The starting design was a 117-residue nanobody directed against a ComFB family late competence development protein from an unclassified Synechococcales. Its structures and binding outcomes, like those of every variant below, were model predictions and may differ from what experiments would show.

Target sequence: MAKRAWINVMELLVAEEIERQLGQLAARKASFFKPEEVMTYALNRLAPLYASSARGLEMQESRARQEFAEPVRVAVRQGIAAVERDPLRHSTPIEIPEDENAQRALRVLQSILQNPSLDWDNLPTAVETALNDASQGKVSWRPRSLGRPGGDFDLSTGRRIRSRS

Starting nanobody: QVQLVESGGGLVQPGGSLRLSCAASRSIGGKYRVGWYRQAPGKERESVASHINDDILLYADSVKGRFTISRDNAKNTVYLQMNSLKPEDTAVYYCTTRFRYSRDESWGQGTQVTVSS

The two are predicted to dock like this:
């Protein structure tokens, strides 16, 4: 695998902020965003800060966090809003069209595992952790969805039947 | 929190080589950013090498071409191969790690490298 000897430090800040802002959304809503679309939007609206040495990385990352935290926050918020307004660009050639059943299953897993950031890439690790915790008696699998899957959580699009508990 | 223990330091003649190791107390796979710093007596600590996202390697200009950072995720160990050592490389070397985007870094206790004829 080829190694890169340089980085745009804004990629680090934007990735961090995307995780923060999407993590503040309900898991159902967050699952409809493609982080790469928000990343692309945000990076296109931010000046790059490149580093090609260990000292440069330290300096540019520190500068970026001090001087550009607010621009990064705004660019990510705007990217999220833009993706919500224009769904025309949600599918990509690499993004597998999502099966409705698979999306529903992922959302249920996010609830069961109490992990709103759960995705297909991190699923194996999250399951392994949950199995280890269960073997030690640290988790319960049934009550975690706050009542039950309320019959059918009819909807990925924000229509969910809440049952209480 | 990750516990880090460095080893492999010592006394070496100019032009020699050393390999530093940094053992981590838990998995430090590709989600962890790892690095090496050094501090010579009376000087400020400086970043020597950083390994980000499994594919980004950045070095201090004074060590490029001579030092190589690497990691073995199966062994939870980070390495710094130091070749063509110079007296100016004399310092205490520290390894660091942090989770991907966390600002909290874990540091080892340091290992002394002395380059002297």
């Amino acid at each position: 695998m080829a190694k890169r000897a340089w980085i745009n430090v804004m990629e680090l800040l934007v990735a961090e902020e995307i995780e923060r802002q999407l993590g503040q959304l309900a898991a159902r809503k967050a699952s409809f965003f493609k982080p790469e679309e928000v990343m692309t939007y945000a990076l296109n609206r931010l000046a790059p800060l490149y580093a090609s040495s260990a000292r440069g990385l330290e300096m540019q990352e520190s500068r970026a966090r001090q001087e550009f935290a607010e621009p990064v926050r705004v660019a990510v918020r705007q990217g999220i809003a833009a993706v919500e307004r224009d769904p025309l660009r949600h599918s990509t050639p690499i993004e597998i069209p999502e099966d409705e059943n698979a999306q529903r299953a992922l959302r249920v897993l996010q609830s069961i595992l109490q992990n709103p950031s759960l995705d297909w890439d991190n699923l194996p690790t999250a399951v392994e952790t949950a199995l280890n915790d269960a073997s030690q008696g640290k988790v319960s699998w049934r009550p975690r969805s706050l009542g039950r899957p309320g019959g059918d959580f009819d909807l990925s699009t924000g229509r969910r039947i809440r049952s209480r508990s | 929190q990750v516990q880090l223990v460095e080893s492999g330091g010592g006394l070496v003649q100019p032009g020699g080589s050393l390999r530093l190791s940094c053992a981590a107390s838990r998995s430090i796979g590709g989600k962890y950013r790892v690095g090496w710093y050094r501090q010579a007596p009376g000087k400020e600590r400086e970043s020597v090498a950083s390994h980000i996202n499994d594919d980004i390697l950045l070095y201090a200009d004074s060590v490029k071409g001579r030092f190589t950072i690497s990691r073995d995720n199966a062994k939870n160990t980070v390495y710094l191969q130091m070749n063509s050592l110079k007296p100016e490389d004399t310092a205490v070397y520290y390894c660091t790690t942090r989770f991907r985007y966390s600002r909290d870094e874990s540091w080892g206790q340091g290992t002394q490298v002395t380059v002297s004829s």

Residues are numbered sequentially along each chain, without an antibody scheme. The binder's CDR2 ran along the target's N-terminal loop, pairing backbones with Arg4, and reached target Ala54 and Leu57. CDR1 and CDR3 faced acidic helices, where binder Arg33 and Arg98 formed salt bridges with Glu61, Arg100 with Glu19, and Arg103 with Glu16. This design was the first template, the best so far against which a candidate was compared. All mutations were in the binder.

## Candidate 1

Asp55Ser/Leu57Val/Arg100Pro/Arg103Lys altered two CDR2 residues paired with the target's Arg4 backbone and two arginines bridging to its Glu19 and Glu16. The mutations were predicted to make binding far worse. No reliable pose emerged; proline cannot form a salt bridge, but its share of the loss was unknown.

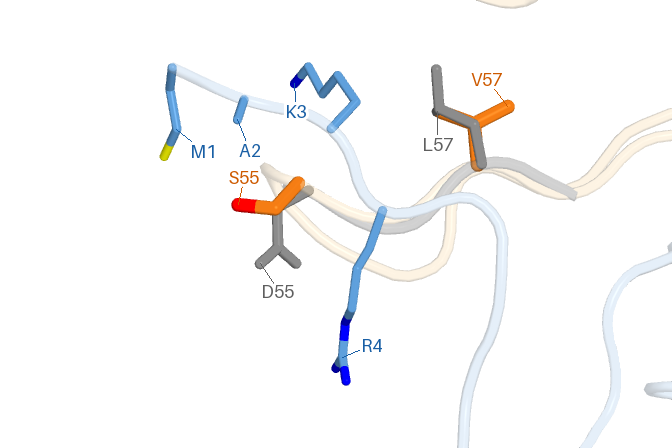
Asp55Ser/Leu57Val near target Lys3 and Arg4, with old side chains gray, new ones orange and target residues blue. Here and below, any dashes link polar atoms that lie close in one sampled model; some don't hold up in repeat predictions, and the text doesn't count them.

## Candidate 2

Tyr59Phe/Arg98Gly changed a residue backbone-bonded to target Ala54 and an arginine paired with target Glu61. In the model, this greatly impaired binding, leaving no credible pose. Phenylalanine retains the backbone groups, so the missing charge was a plausible cause.

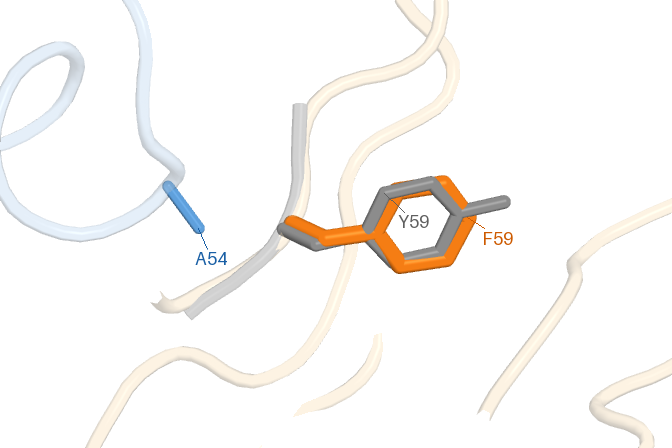
Tyr59Phe beside target Ala54.

## Candidate 3

Tyr59His/Arg98Phe revisited the same partners of target Ala54 and Glu61. Predicted binding trailed the template's by far, and placement was uncertain. Aromatic bulk may have been no substitute for charge near a glutamate.

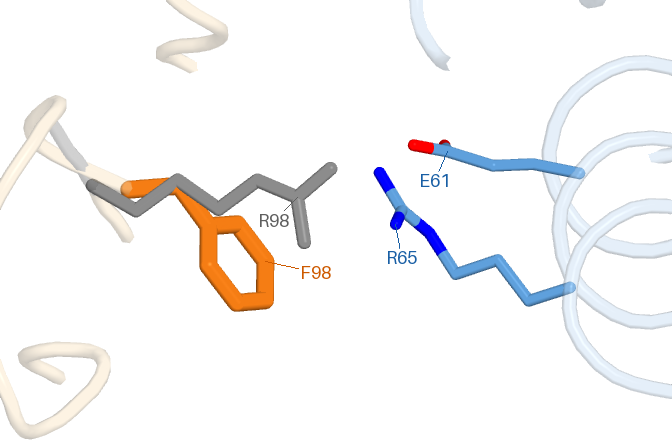
Arg98Phe near target Glu61 and Arg65.

## Candidate 4

Leu57Asp/Leu58Ile replaced CDR2 leucines, the first resting on target Lys3, the second on target Ala5, Trp6, Ser52, Ser53 and Leu57. The variant was expected to bind better and became the template. Asp57 kept the backbone bond to Arg4 and added a salt bridge with Lys3, while Ile58 retained most of the packing. Framework Tyr37 gained a hydrogen bond to target Glu58. These gains apparently outweighed contacts lost by binder Ser47, Ile52 and Asp54.

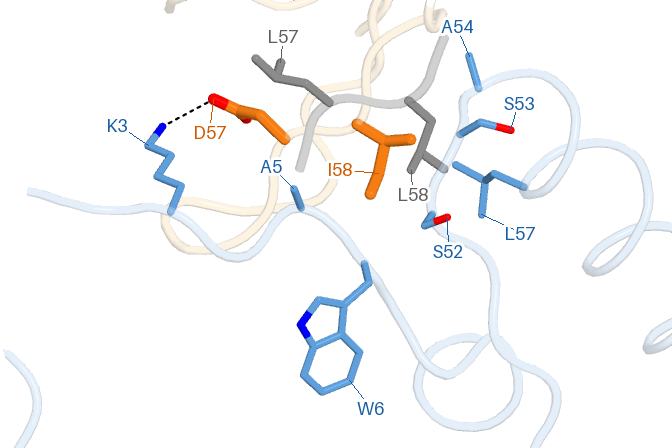
Leu57Asp/Leu58Ile against target Lys3, Ala5, Trp6 and Ser53.

## Candidate 5

In Asp54Val/Asp55Gly/Tyr101Phe/Asp104Ser, Asp54 had grazed target Lys3, Asp55 had bonded to Arg4, Tyr101 had lain on Ala15 and Glu16, and Asp104 had no lasting partner. The modelled grip was far weaker, with no dependable pose. Removing two acids beside the basic target loop may have contributed.

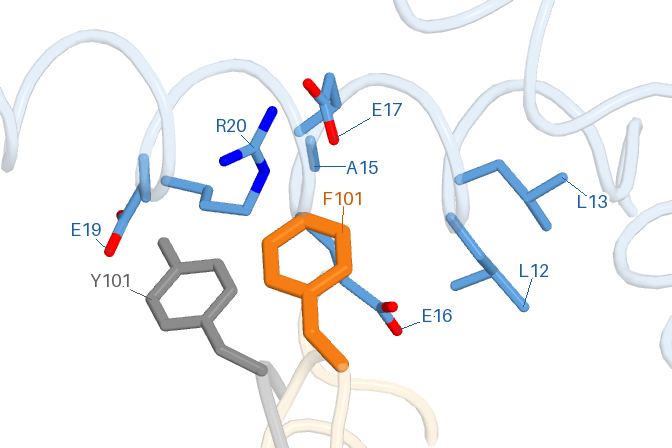
Tyr101Phe near target Ala15 and Glu16.

## Candidate 6

Ser50Val/Asp57Gly/Arg100Tyr/Tyr101Ala changed a serine brushing target Leu57, the aspartate bridging to Lys3, an arginine by then without steady contact, and the tyrosine on Ala15 and Glu16. Together they improved predicted binding and were carried forward.

The pose shifted. Val50 packed against target Leu57, Tyr100 took over Ala15 and Glu16, and Ala101 settled on Leu12 and Leu13. Binder Ile52 reached target Ile7 and Leu12, and Lys31 reached Glu19. Gly57 kept only its backbone bond. Broader nonpolar burial probably compensated for the lost salt bridge, although no mutation could be credited alone.

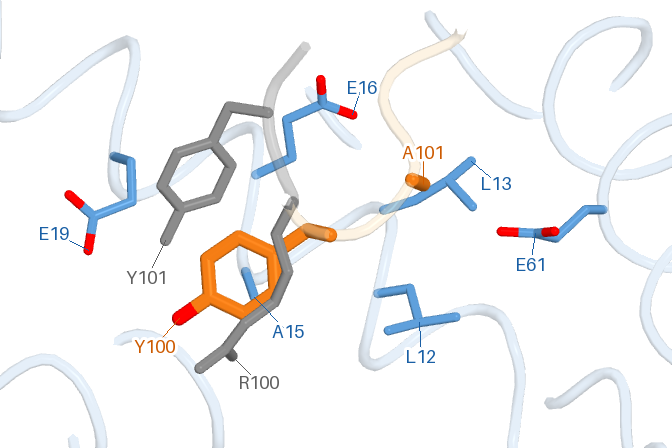
Arg100Tyr/Tyr101Ala against target Leu12, Leu13, Ala15 and Glu16.

## Candidate 7

Arg33His/Asp55Ser/Arg98Gln/Ala101Leu altered both partners of target Glu61, a backbone link to Lys3 and Arg4, and the alanine on Leu12 and Leu13. Modelled binding was severely impaired and no pose was secure. Losing both salt bridges was one likely explanation.

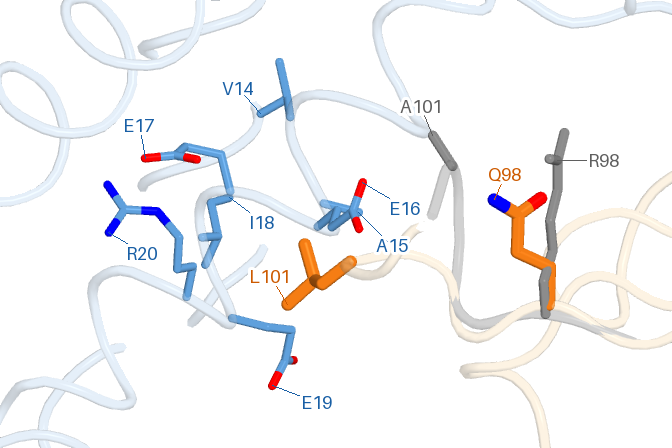
Arg98Gln/Ala101Leu with target Ala15, Glu16 and Glu19.

## Candidate 8

Val50Ala/Gly57Arg/Arg98Gly/Tyr100Leu replaced residues touching, in order, target Leu57, Arg4, Glu61, and Ala15 with Glu16. Computed binding fell far behind the template's, without a trustworthy pose. Reduced packing, lost charge pairing or an arginine beside the basic loop could each have mattered.

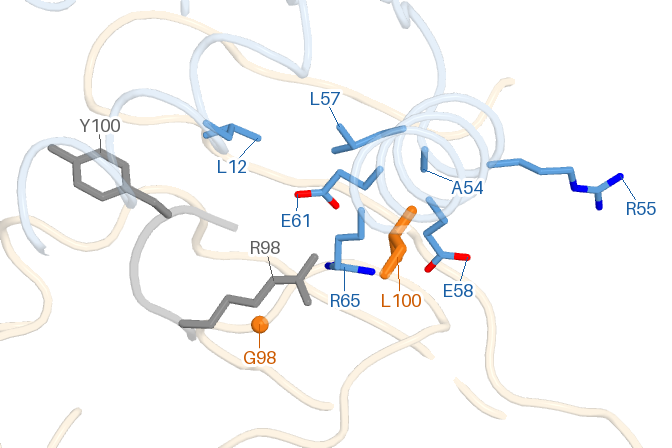
Arg98Gly/Tyr100Leu with target Leu12, Glu61 and Arg65.

## Candidate 9

Ile58Tyr/Ala101Asn changed the residues lying on target Trp6, Ile7 and Ser53 and on target Leu12 and Leu13. The variant was predicted to bind far worse and could not be placed reliably. Tyrosine may have crowded the first site, and polar asparagine may have suited the leucines poorly.

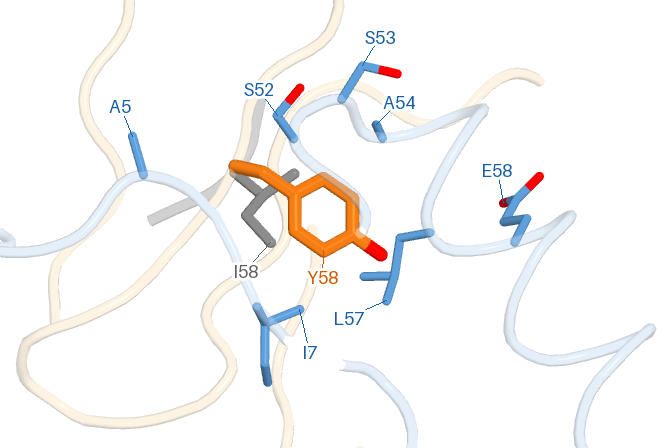
Ile58Tyr near target Ile7, Ser53 and Leu57.

## Candidate 10

With Arg33Tyr/Tyr59Gly, the CDR1 partner of target Glu61 and the backbone partner of Ala54 were replaced. The predicted hold was much weaker and the pose unresolved. Tyrosine lacks the charge, and glycine may have loosened the backbone.

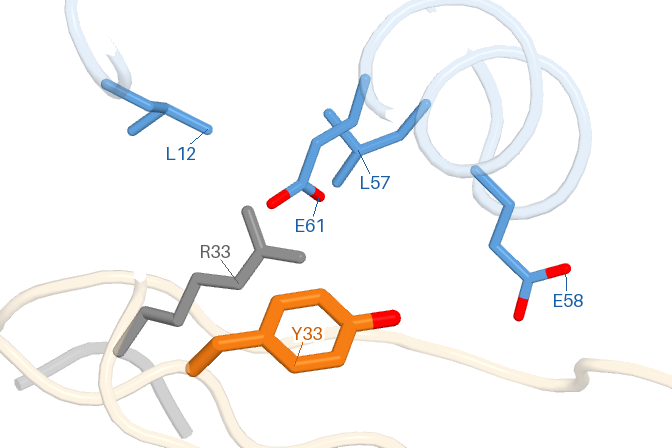
Arg33Tyr near target Leu57, Glu58 and Glu61.

## Candidate 11

Arg98Glu/Ser102Thr reversed the charge lying between target Glu61 and Arg65 and enlarged a serine that skimmed Glu16. The pair made predicted binding worse. Neither new residue held a steady contact, and binder Phe99 and Ala101 lost their packing. Repulsion from Glu61 may have displaced CDR3.

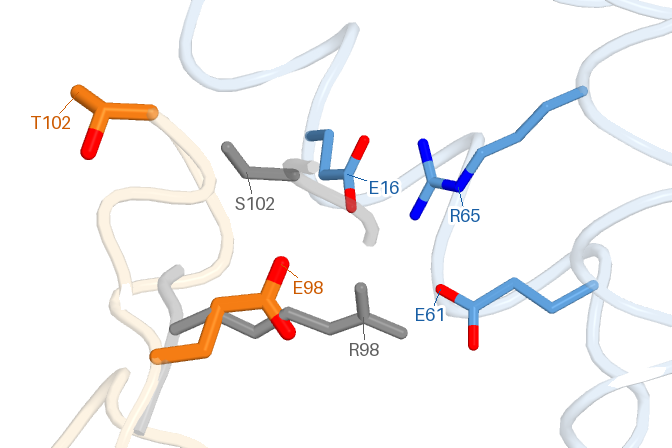
Arg98Glu/Ser102Thr near target Glu16, Glu61 and Arg65.

## Candidate 12

Val50Ala/Tyr100Phe trimmed the side chains on target Leu57 and on Ala15 and Glu16. The model indicated sharply impaired binding, with no convincing pose. Alanine probably covered the leucine less well, but the contacts did not explain so large a loss.

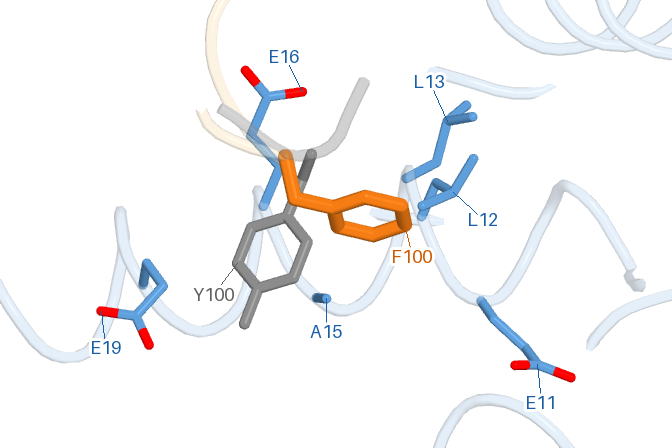
Tyr100Phe near target Leu12, Ala15 and Glu16.

## Candidate 13

Lys31Ala/Ile56Tyr replaced a CDR1 lysine salt-bridged to target Glu19 and an isoleucine resting on Arg4 and Ile7. Predicted binding lagged far behind the template's, and no firm pose was found. Either the lost charge or the added bulk could have been responsible.

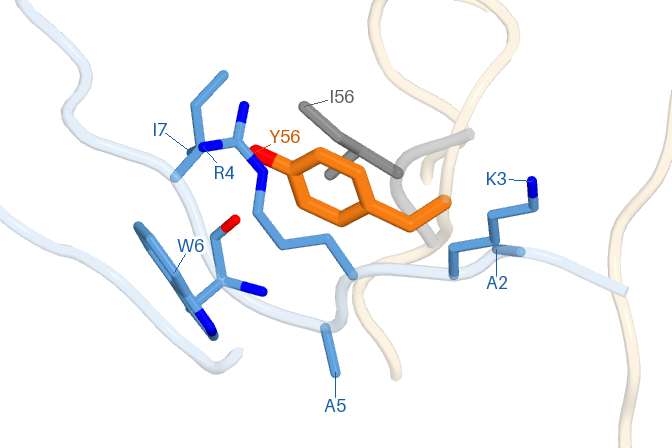
Ile56Tyr beside target Arg4 and Ile7.

## Candidate 14

Lys31Arg/Arg33Pro changed the CDR1 partners of target Glu19 and Glu61. The variant was expected to bind far worse, and its position remained undefined. Proline, which removes the charge and constrains the backbone, seemed the likelier cause.

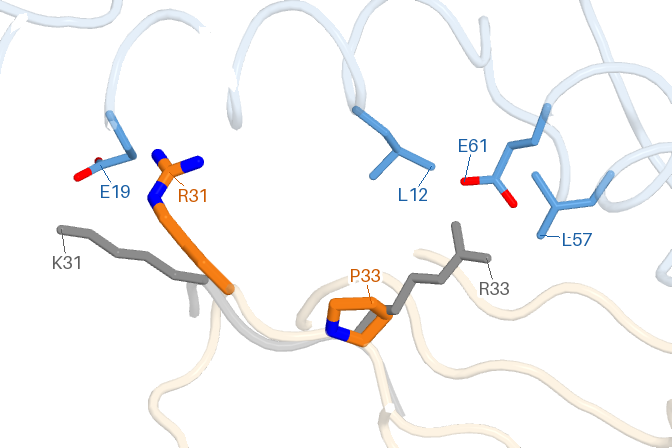
Lys31Arg/Arg33Pro near target Glu19 and Glu61.

## Candidate 15

Asp55Asn/Ala101Tyr altered the backbone partner of target Lys3 and Arg4 and the alanine on Leu12 and Leu13. The computed grip weakened. Asn55 preserved the backbone bonds, but the pose shifted and Tyr101 lay on target Glu19, which binder Phe99 no longer touched. The ring was perhaps too large for the alanine's site.

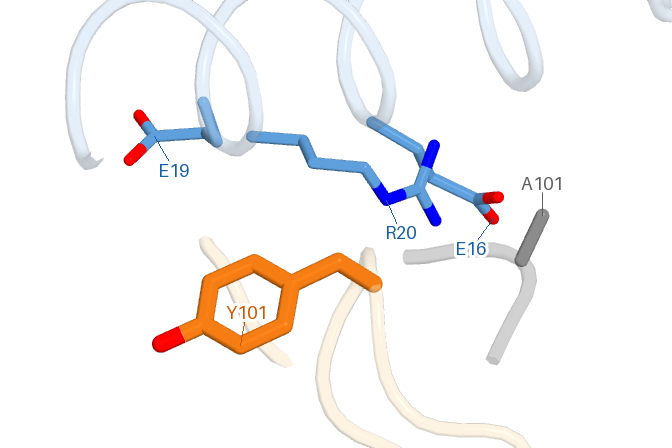
Ala101Tyr near target Glu16, Glu19 and Arg20.

## Candidate 16

Tyr59Gln/Arg98Leu/Tyr100Asn/Arg103Asn replaced residues contacting, in order, target Ala54, Glu61, Ala15 with Glu16, and Arg65. These made predicted binding far worse and left no reliable pose. Removing two arginines near Arg65 evidently did not offset the losses, which included a salt bridge and an aromatic ring.

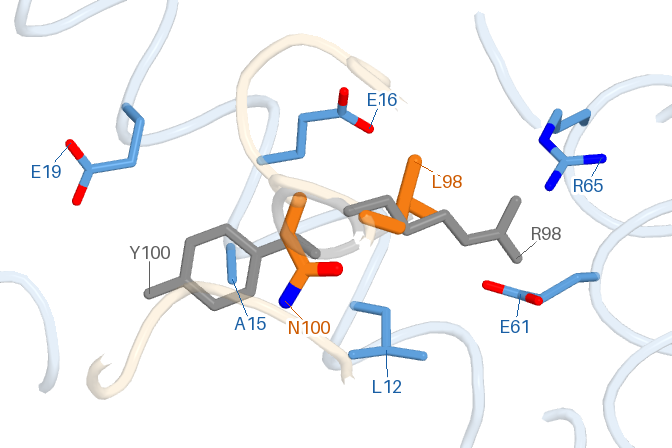
Arg98Leu/Tyr100Asn near target Ala15, Glu16, Glu61 and Arg65.

## Candidate 17

Gly30Ser/Gly57Leu changed a CDR1 glycine with no stable contact and the glycine backbone-bonded to target Arg4. Modelled binding was enhanced, and the variant became the template. The restored Leu57 kept that bond and packed on target Lys3, while binder Asp54 regained its hydrogen bond to Lys3 and Tyr100 reached Leu12. Ser30 found no steady partner, so the leucine was the more probable, though unproven, contributor.

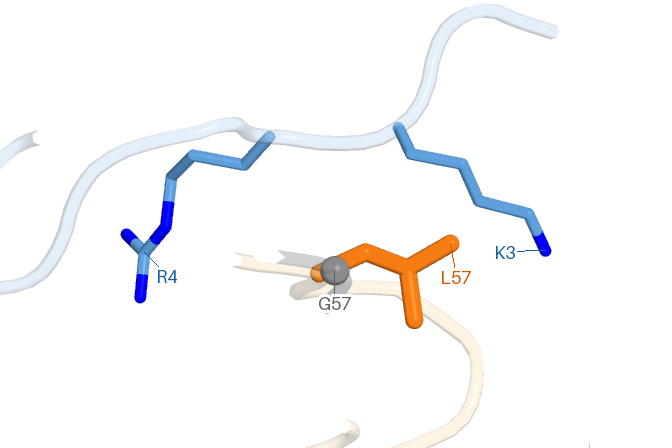
Gly57Leu against target Lys3 and Arg4.

## Candidate 18

Asp54Thr/Phe99Gly changed a residue hydrogen-bonded to the target's Lys3 backbone and a ring lying on Glu16 and Glu19. Predicted binding fell far short of the template's. Thr54 kept its bond, but Gly99 made no lasting contact, the pose shifted, and binder Lys31 lost Glu19. The ring had probably steadied this edge of the interface.

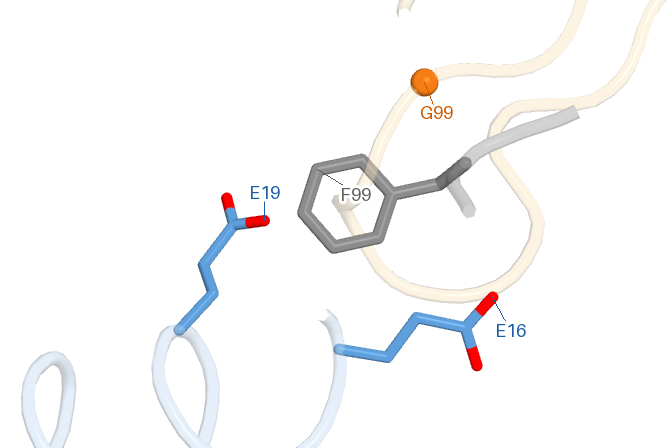
Phe99Gly near target Glu16 and Glu19.

## What the predictions favored

Candidate 17 was the best overall and was predicted to bind far better than the start, with a confidently modelled interface. It carried Gly30Ser/Ser50Val/Leu58Ile/Arg100Tyr/Tyr101Ala.

Final nanobody: QVQLVESGGGLVQPGGSLRLSCAASRSIGSKYRVGWYRQAPGKERESVAVHINDDILIYADSVKGRFTISRDNAKNTVYLQMNSLKPEDTAVYYCTTRFYASRDESWGQGTQVTVSS

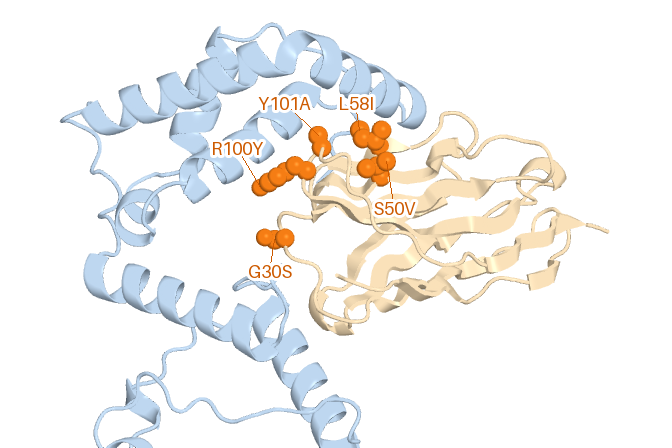
The final complex, with the target pale blue, the binder pale orange and side chains differing from the start as orange spheres.

Because mutations came in groups, single-position preferences remained inferences. The predictions favored a CDR2 backbone paired with target Arg4 and Ala54, with aliphatic side chains at binder positions 50, 52, 56 and 58 covering target Ala5, Trp6, Ile7, Leu12 and Leu57. Binder position 57 accepted leucine, aspartate or glycine, with leucine in the best design.

On the target's helices, the predictions favored positive binder residues at 31 and 33 opposite Glu19 and Glu61, aromatic rings at 99 and 100 across Ala15, Glu16 and Glu19, and a small nonpolar residue at 101 against Leu12 and Leu13. Every candidate that replaced binder Arg98 fared worse, although its salt bridge was absent from the final model. The changes to avoid were those found in poorer candidates: removing these charges, stripping the rings, shrinking Val50, replacing Asp55 or Tyr59, or adding bulk at 56, 58 or 101.